The starting design is a 69-residue minibinder with three helices, modelled against a nucleoside deaminase from Burkholderiales. Its first helix lies across the target's strands and supplies much of the interface.

Target sequence: MSRAVIVSDDGEVLAEGYNNTFETGDCTGHAEVSAIRALALKRPDRDVLARATMYASGEPCVMCAGAIFWANIGRVVFGIDAERLRVFRGERQDQRDAELSCRDVFAASPHPIECIGPALIAEASAPHEGKWKC

Starting binder sequence: MSDRVVLLLVVFAALVSDGFFDSDEEVKEFMRKFVKDFPPEERKELKEFVKLTSMSSKEFEEMMKEVLQ

Predicted complex (target, then binder):
């Protein structure tokens, strides 16, 4: 399950989410959207969110990037890029991939959204090479 | 709280949930490789952040304790 956490600039966990599309039947229930919806619990100020960071296990898709924009979140750090995530999930090249990235969405934003990633080095995936190559 | 501490936990929780690892021992082995070079400050941050998130099960927290010793 993809996961996302929103953390304030002073280290407080503001919200968490995971991909719950299967449990809910809501195709928009990606980890990032779920975390943003969970902000309703603490209702942090817009300025707090502008200085907050979303940490996402995978590269946000264009839907989630739009949600991040509307949430006024100023910073995104993700671990696994969309290409590696597709390979990990066993997706084929014939599957339609969005040609827009989260960075394309953030670049169109009138307020700055810093995007860092992929940020996790490949050592986490190396021992599973035999599963996908052999 | 450093980015790589938070990101490591978020990514590992997701990979465990996806069945990327065949066993708990494989999870711990990968964690050890990542945290081996963490300075003491980041090891402390990791221990603290594990307690702050709801994605930390008791089982996951116990694995992190074993790995971080």
């Amino acid at each position: 399950m993809s996961r996302a956490v929103i953390v304030s600039d002073d280290g407080e966990v503001l919200a968490e989410g995971y991909n719950n599309t299967f449990e809910t039947g809501d195709c928009t229930g990606h980890a990032e959207v779920s975390a943003i919806r969970a902000l309703a619990l603490k209702r942090p100020d817009r300025d707090v969110l502008a200085r907050a960071t979303m940490y996402a296990s995978g590269e946000p898709c264009v839907m989630c990037a739009g949600a991040i924009f509307w949430a006024n979140i100023g910073r995104v750090v993700f671990g696994i890029d969309a290409e590696r995530l597709r390979v990990f999930r066993g997706e084929r090249q014939d599957q339609r991939d969005a040609e827009l990235s989260c960075r394309d969405v953030f670049a169109a934003s009138p307020h700055p959204i810093e995007c860092i990633g992929p940020a996790l080095i490949a050592e986490a995936s190396a021992p599973h090479e035999g599963k996908w190559k052999c | 709280m450093s980015d790589r501490v938070v990101l490591l936990l978020v990514v590992f929780a997701a990979l465990v949930s996806d069945g990327f690892f065949d066993s708990d021992e494989e999870v711990k082995e990968f964690m050890r490789k990542f945290v081996k070079d963490f300075p003491p400050e980041e090891r402390k941050e990791l221990k603290e952040f594990v307690k702050l998130t709801s994605m930390s099960s008791k089982e996951f927290e116990e694995m992190m304790k074993e790995v971080l010793q």

On that helix, binder Asp3 forms a salt bridge with target Arg75, while binder Leu7 and Val10 settle against a largely hydrophobic surface that includes target Val5, Tyr55 and Val77. The second helix sets Phe30 and Phe34 against the target helix around Ala124. Binder Phe49, on the third helix, covers target Val7 and Val13, and the following loop hydrogen-bonds to target Glu16.

All structures and mutation effects here come from computation, not from experiment. Each trial mutates the working design, meaning the best binder so far.

## Trial 1

Problem: Do Asp18→Val and Phe49→Tyr render the binder less effective at binding the target in the model?

Solution: Yes, it is predicted to be less effective. Val18 trades a hydrogen bond to the backbone of target Met1 for packing against target Met1 and Phe88. Tyr49 keeps target Val13 but loses Val7, perhaps because its hydroxyl suits this nonpolar patch poorly. Either mutation could be responsible, and neither is kept.

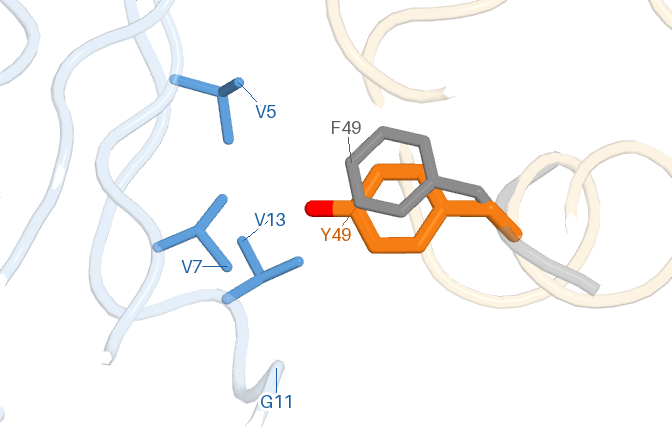
Phe49→Tyr beside target Val7 and Val13, with the old side chain gray, the new one orange and target residues blue. Here and below, any dashes link polar atoms that lie close in one sampled model; only those that persist from model to model count as bonds in the text.

## Trial 2

Problem: Is tighter or looser binding predicted after Asp18→Ser and Met55→Gln?

Solution: Neither, really. Ser18 gives up the hydrogen bond to target Met1. In the binder's loop, Gln55 loses packing against target Val5, but its polar side chain bonds to the backbone of target Ala4 and Gly17. Gains and losses may cancel, and the working design stays as it is.

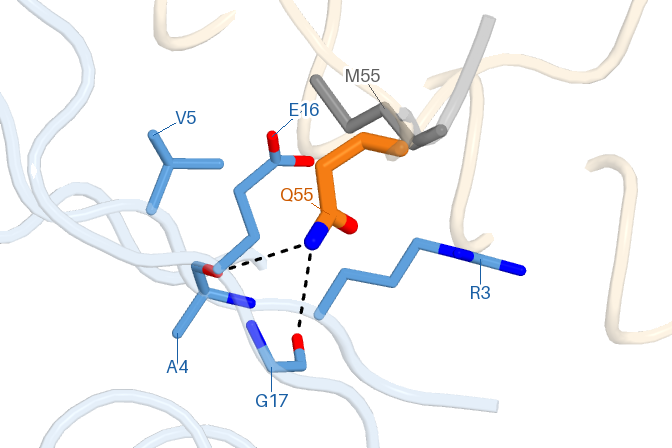
Met55→Gln with target Arg3, Ala4, Val5, Glu16 and Gly17.

## Trial 3

Problem: Do Phe49→Glu and Met55→Leu sacrifice predicted binding strength?

Solution: Yes, computed strength is sacrificed. Glu49 makes no lasting contact where the phenyl ring covered target Val7 and Val13, and a carboxylate is probably a poor partner for two valines. Leu55 still rests against target Arg3 and Val5 but here lacks the backbone hydrogen bond to target Glu16. The two effects cannot be separated, and the pair is dropped.

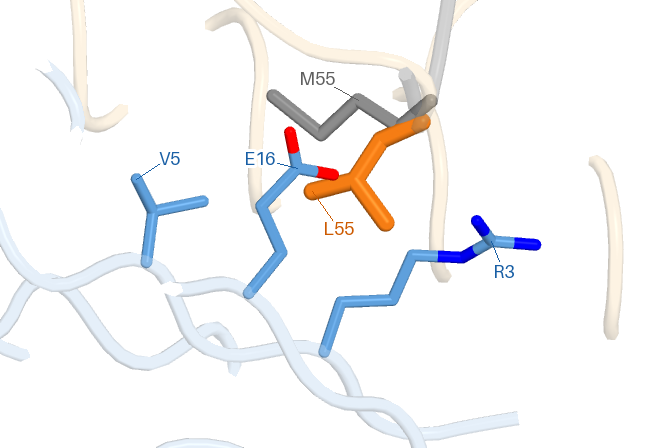
Met55→Leu near target Arg3, Val5 and Glu16.

## Trial 4

Problem: What's the verdict on Ala14→Gly and Leu52→Met?

Solution: Neutral, with predicted binding about unchanged. Gly14, in the first helix, loses alanine's backbone hydrogen bond to target Met1 and its packing against target Ser2 and Arg3. Met52, in the third helix, leans on target Val13, which leucine only grazed, and that may compensate. Neither mutation is carried forward.

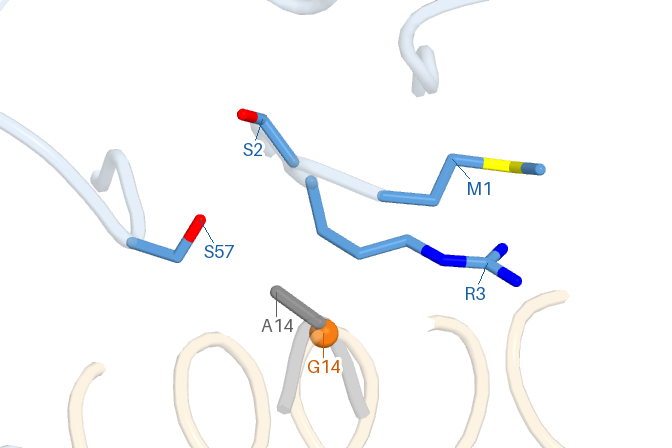
Ala14→Gly with target Met1, Ser2, Arg3 and Ser57.

## Trial 5

Problem: Are Asp3→Tyr and Phe30→Arg expected to make the binder less effective?

Solution: Yes, less effective in the model. Tyr3 lies against target Tyr55, Val77 and Ile116 but forfeits aspartate's salt bridge to target Arg75 and hydrogen bond to Tyr55. Arg30 keeps target His128 while exchanging Ala124 for Pro127. The added packing apparently cannot repay what is lost, and both mutations are discarded.

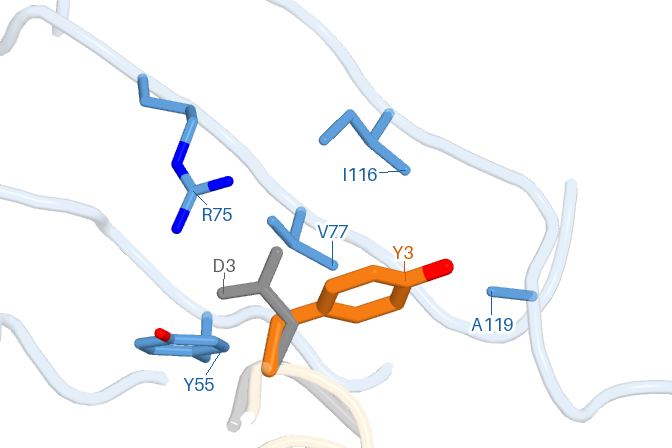
Asp3→Tyr among target Tyr55, Arg75, Val77 and Ile116.

## Trial 6

Problem: Tighter or looser modelled binding after Val11→Ile and Asp18→Ala?

Solution: Neither, as the prediction hardly moves. Ile11, branched and nonpolar like valine, meets the same target residues, Ser57 and Leu120. Ala18 loses the hydrogen bond to target Met1, as Ser18 did, which suggests that this bond contributes little. The working design is unchanged.

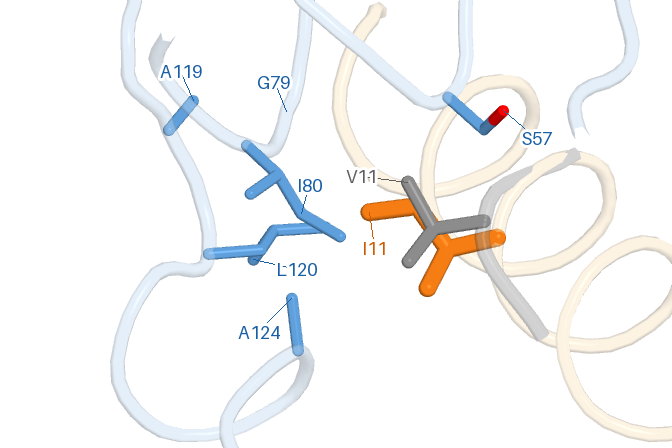
Val11→Ile near target Ser57, Ile80, Leu120 and Ala124.

## Trial 7

Problem: Do Val10→Arg and Phe34→Leu cost the binder any computed strength?

Solution: Yes, a great deal of predicted strength is lost. The binder can no longer be placed reliably, so no new contacts explain the result. Previously, Val10 nestled among target Arg3, Val5, Tyr55, Ala56 and Ser57, and Phe34 covered target Leu120, Glu123 and Ala124. Arginine is plausibly too long and too positive for the first site, though shrinking Phe34 may also matter. Neither is kept.

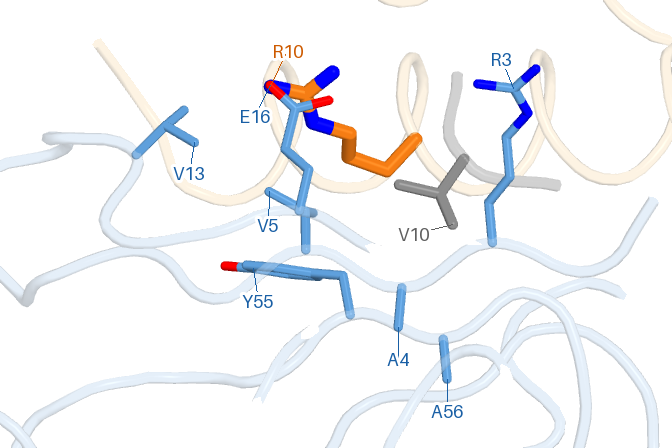
Val10→Arg with target Arg3, Val5, Tyr55 and Ala56.

## Trial 8

Problem: What's the verdict on Leu7→Tyr and Ala13→Lys?

Solution: Very unfavourable, with much weaker predicted binding. Tyr7 retains target Val77 and Ala119 but loses Phe78 and Gly79, suggesting that a rigid ring fits less well than leucine. Also on the first helix, Lys13 presses against target Arg3, which alanine scarcely reached, bringing two positive charges together. Both mutations are rejected.

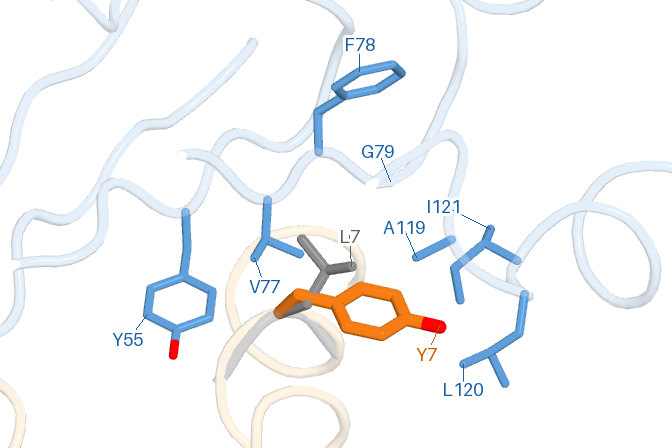
Leu7→Tyr beside target Val77, Phe78, Gly79 and Ala119.

## Trial 9

Problem: Do Leu8→Met and Met55→Leu render the modelled binder less effective?

Solution: No, it is predicted to be more effective. Met8 keeps target Leu120, and its longer, flexible side chain also reaches target Glu123. Leu55 retains the old loop contacts, adding a backbone hydrogen bond to target Arg3 and packing against target Glu16. Binder Leu7, Val11 and Leu15 gain target Tyr55, Ala124 and Pro127 respectively, although binder Ser17 and Phe20 lose some contacts.

The first helix may simply be better seated. Leu55 also appeared in the losing pair of trial 3, so the partner mutation matters, but neither is tested alone. Both enter the working design.

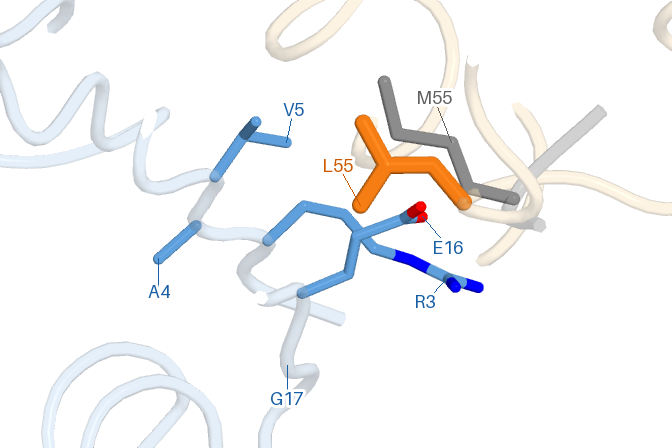
Met55→Leu with target Arg3, Val5, Glu16 and Gly17.

## Trial 10

Problem: Should we expect tighter or looser binding after Met8→Glu and Val10→Leu?

Solution: Looser, by prediction. Glu8 loses methionine's packing against target Leu120 and Glu123, a nonpolar and an acidic neighbour that probably offer a carboxylate little. Leu10 gains target Ala4 but loses Ser57, and binder Ala14 loses its backbone bond to target Met1, perhaps because the extra bulk shifts the helix. The pair is dropped.

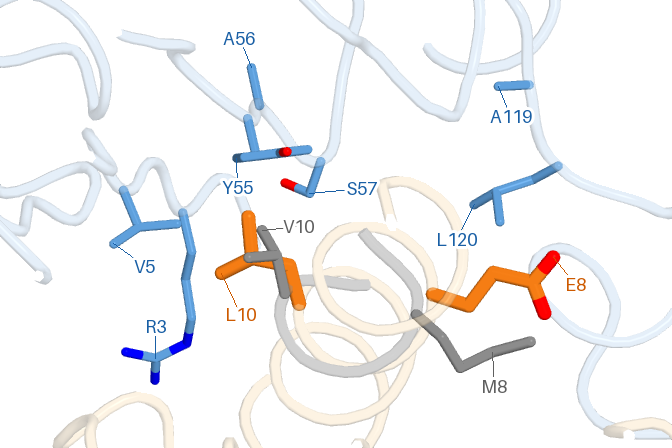
Val10→Leu and Met8→Glu with target Val5, Tyr55, Ser57 and Leu120.

## Trial 11

Problem: Do Asp3→Phe and Ser17→Pro sacrifice binding strength in the model?

Solution: Yes, predicted strength falls sharply. Phe3 still touches target Tyr55 and Val77 but, like Tyr3 earlier, cannot form the salt bridge to target Arg75. Pro17 loses serine's hydrogen bond to the backbone of target Met1 and, lacking an amide hydrogen, may distort the first helix. Binder Met8 also loses its packing. Neither mutation is kept.

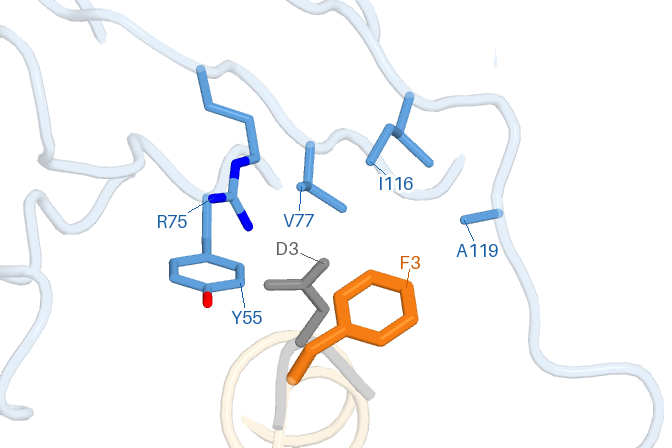
Asp3→Phe near target Tyr55, Arg75 and Val77.

## Trial 12

Problem: What's the verdict on Val11→Thr and Phe21→Tyr?

Solution: Strongly unfavourable, with far weaker computed binding. Thr11 leaves target Ala124 for Ser57 and Ile80. In the loop after the first helix, Tyr21 meets target His128 instead of Pro127 and Trp132. Each mutation introduces a hydroxyl that finds no hydrogen bond to the target, which may be costly in nonpolar surroundings. The working design stands.

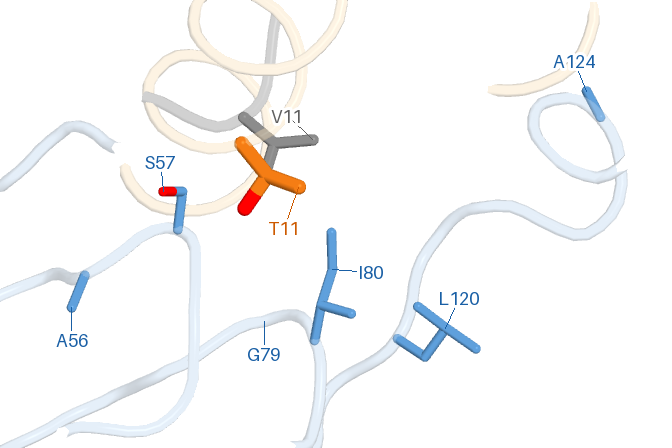
Val11→Thr among target Ser57, Ile80 and Ala124.

## Trial 13

Problem: Are Leu52→Trp and Leu55→Trp predicted to leave the binder less effective?

Solution: Yes, less effective as modelled. Trp52 only brushes target Glu16, so its size buys little. Trp55 hydrogen-bonds to that glutamate but loses leucine's contacts with target Arg3 and Val5. Binder Leu7 and Met8 also lose contacts, hinting that the large rings disturb how the whole binder sits. Both are discarded.

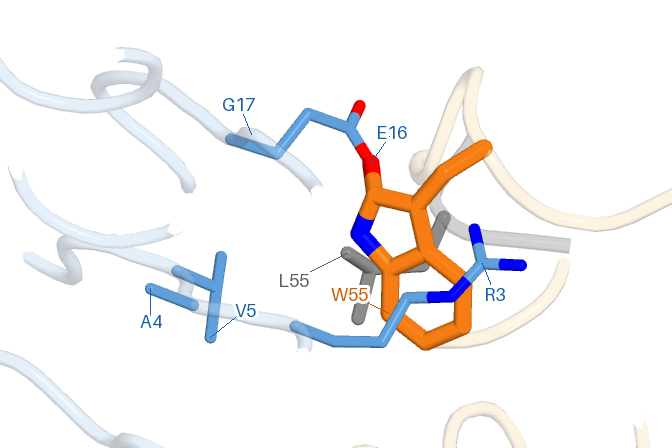
Leu55→Trp beside target Arg3, Val5 and Glu16.

## Trial 14

Problem: Tighter or looser predicted binding after Phe20→Met and Phe34→Trp?

Solution: Looser in the model. Met20, in the loop, moves from target Pro127 and His128 to Phe88 and Trp132. Trp34 rests only on target Ala124, whereas Phe34 in the working design spans target Ala122, Glu123 and Ala126. The phenyl rings seem to match this target helix better, and both stay.

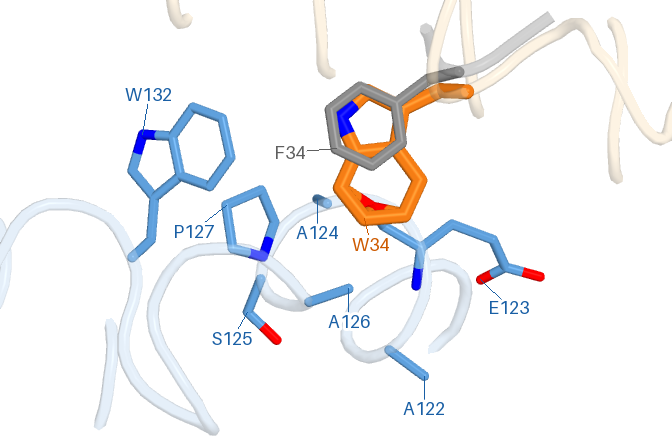
Phe34→Trp along target Ala122, Glu123, Ala124 and Ala126.

## Trial 15

Problem: Do Arg4→Glu and Val11→Leu sacrifice computed binding strength?

Solution: Yes, and the predicted loss is large. Glu4, early in the first helix, gains packing against target Leu120, but Leu11 exchanges target Ala124 for Ile80. Binder Leu7 and Val10 lose target Tyr55 and Ala56 respectively, and binder Ala14 loses its backbone bond to target Met1. Leucine branches farther from the backbone than valine or isoleucine and may displace the helix, though the charge reversal could contribute. Neither is kept.

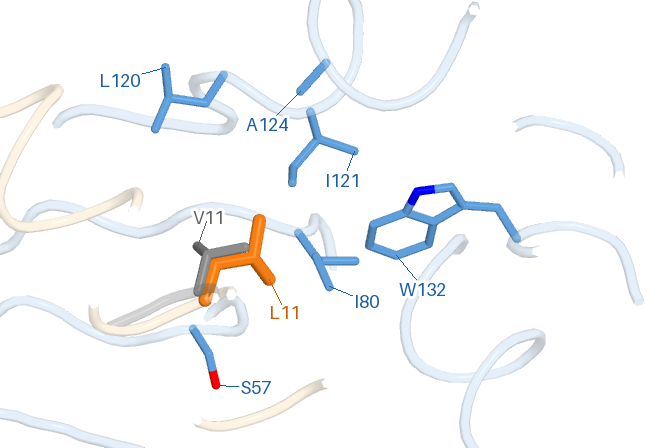
Val11→Leu with target Ile80, Leu120 and Ala124.

## Trial 16

Problem: What's the verdict on Ala14→Ser and Thr53→Met?

Solution: Favourable: predicted binding improves. Ser14 preserves the backbone-to-backbone bond with target Met1, and its small hydroxyl adds hydrogen bonds to that backbone and to target Ser57. Met53, in the loop, gives up threonine's hydrogen bond to target Glu16 and makes little contact. The serine's bonds are a plausible explanation, but their effect is not isolated. Both mutations are carried forward.

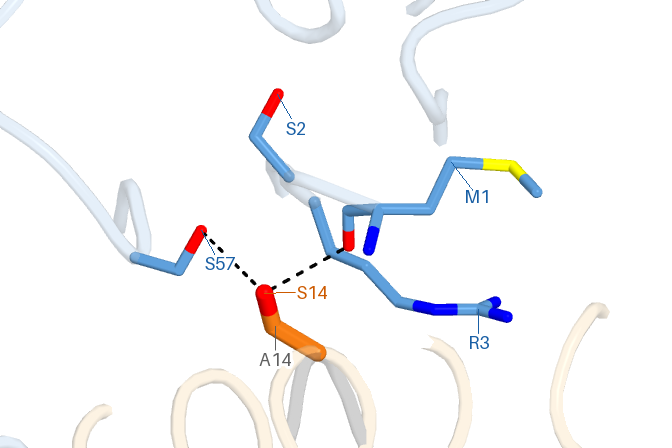
Ala14→Ser with target Met1, Ser2, Arg3 and Ser57.

## What this target wants

The best design overall carries Leu8→Met, Ala14→Ser, Thr53→Met and Met55→Leu. It is predicted to bind far better than the start, with a confidently modelled interface.

Final binder sequence: MSDRVVLMLVVFASLVSDGFFDSDEEVKEFMRKFVKDFPPEERKELKEFVKLMSLSSKEFEEMMKEVLQ

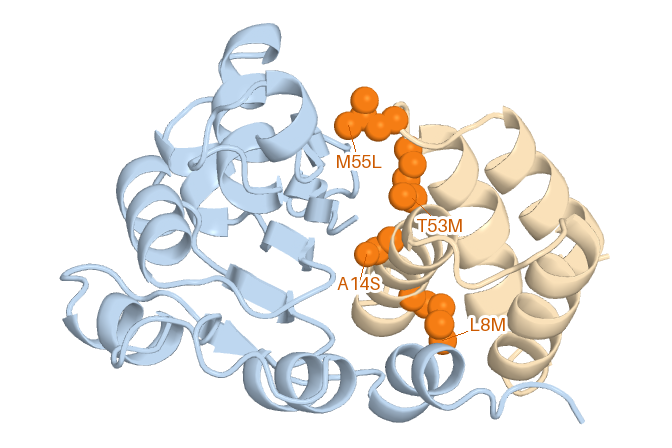
The final complex, with the target pale blue, the binder pale orange and side chains that differ from the start as orange spheres.

Because the mutations come in pairs, preferences at single positions are inferences. The predictions favour a first helix with closely fitted nonpolar side chains: Leu7 and Val10 on the target's strands, Met8 reaching target Leu120 and Glu123, and valine or isoleucine at binder position 11. Polar anchors flank this core, with binder Asp3 pairing with target Arg75 and binder Ser14 bonding to target Met1 and Ser57. Binder position 18 appears to tolerate small replacements.

Elsewhere, the predictions favour phenylalanines at binder positions 20, 21, 30 and 34, against the target stretch from Glu123 to Trp132, and at position 49, over target Val7 and Val13. Binder position 55 suits a medium-sized residue whose backbone stays bonded to target Glu16. The changes to avoid are charges or unpaired hydroxyls at the nonpolar contacts, aromatic replacements for binder Asp3, positive charge beside target Arg3, proline in the first helix, and larger rings where a smaller side chain already fits.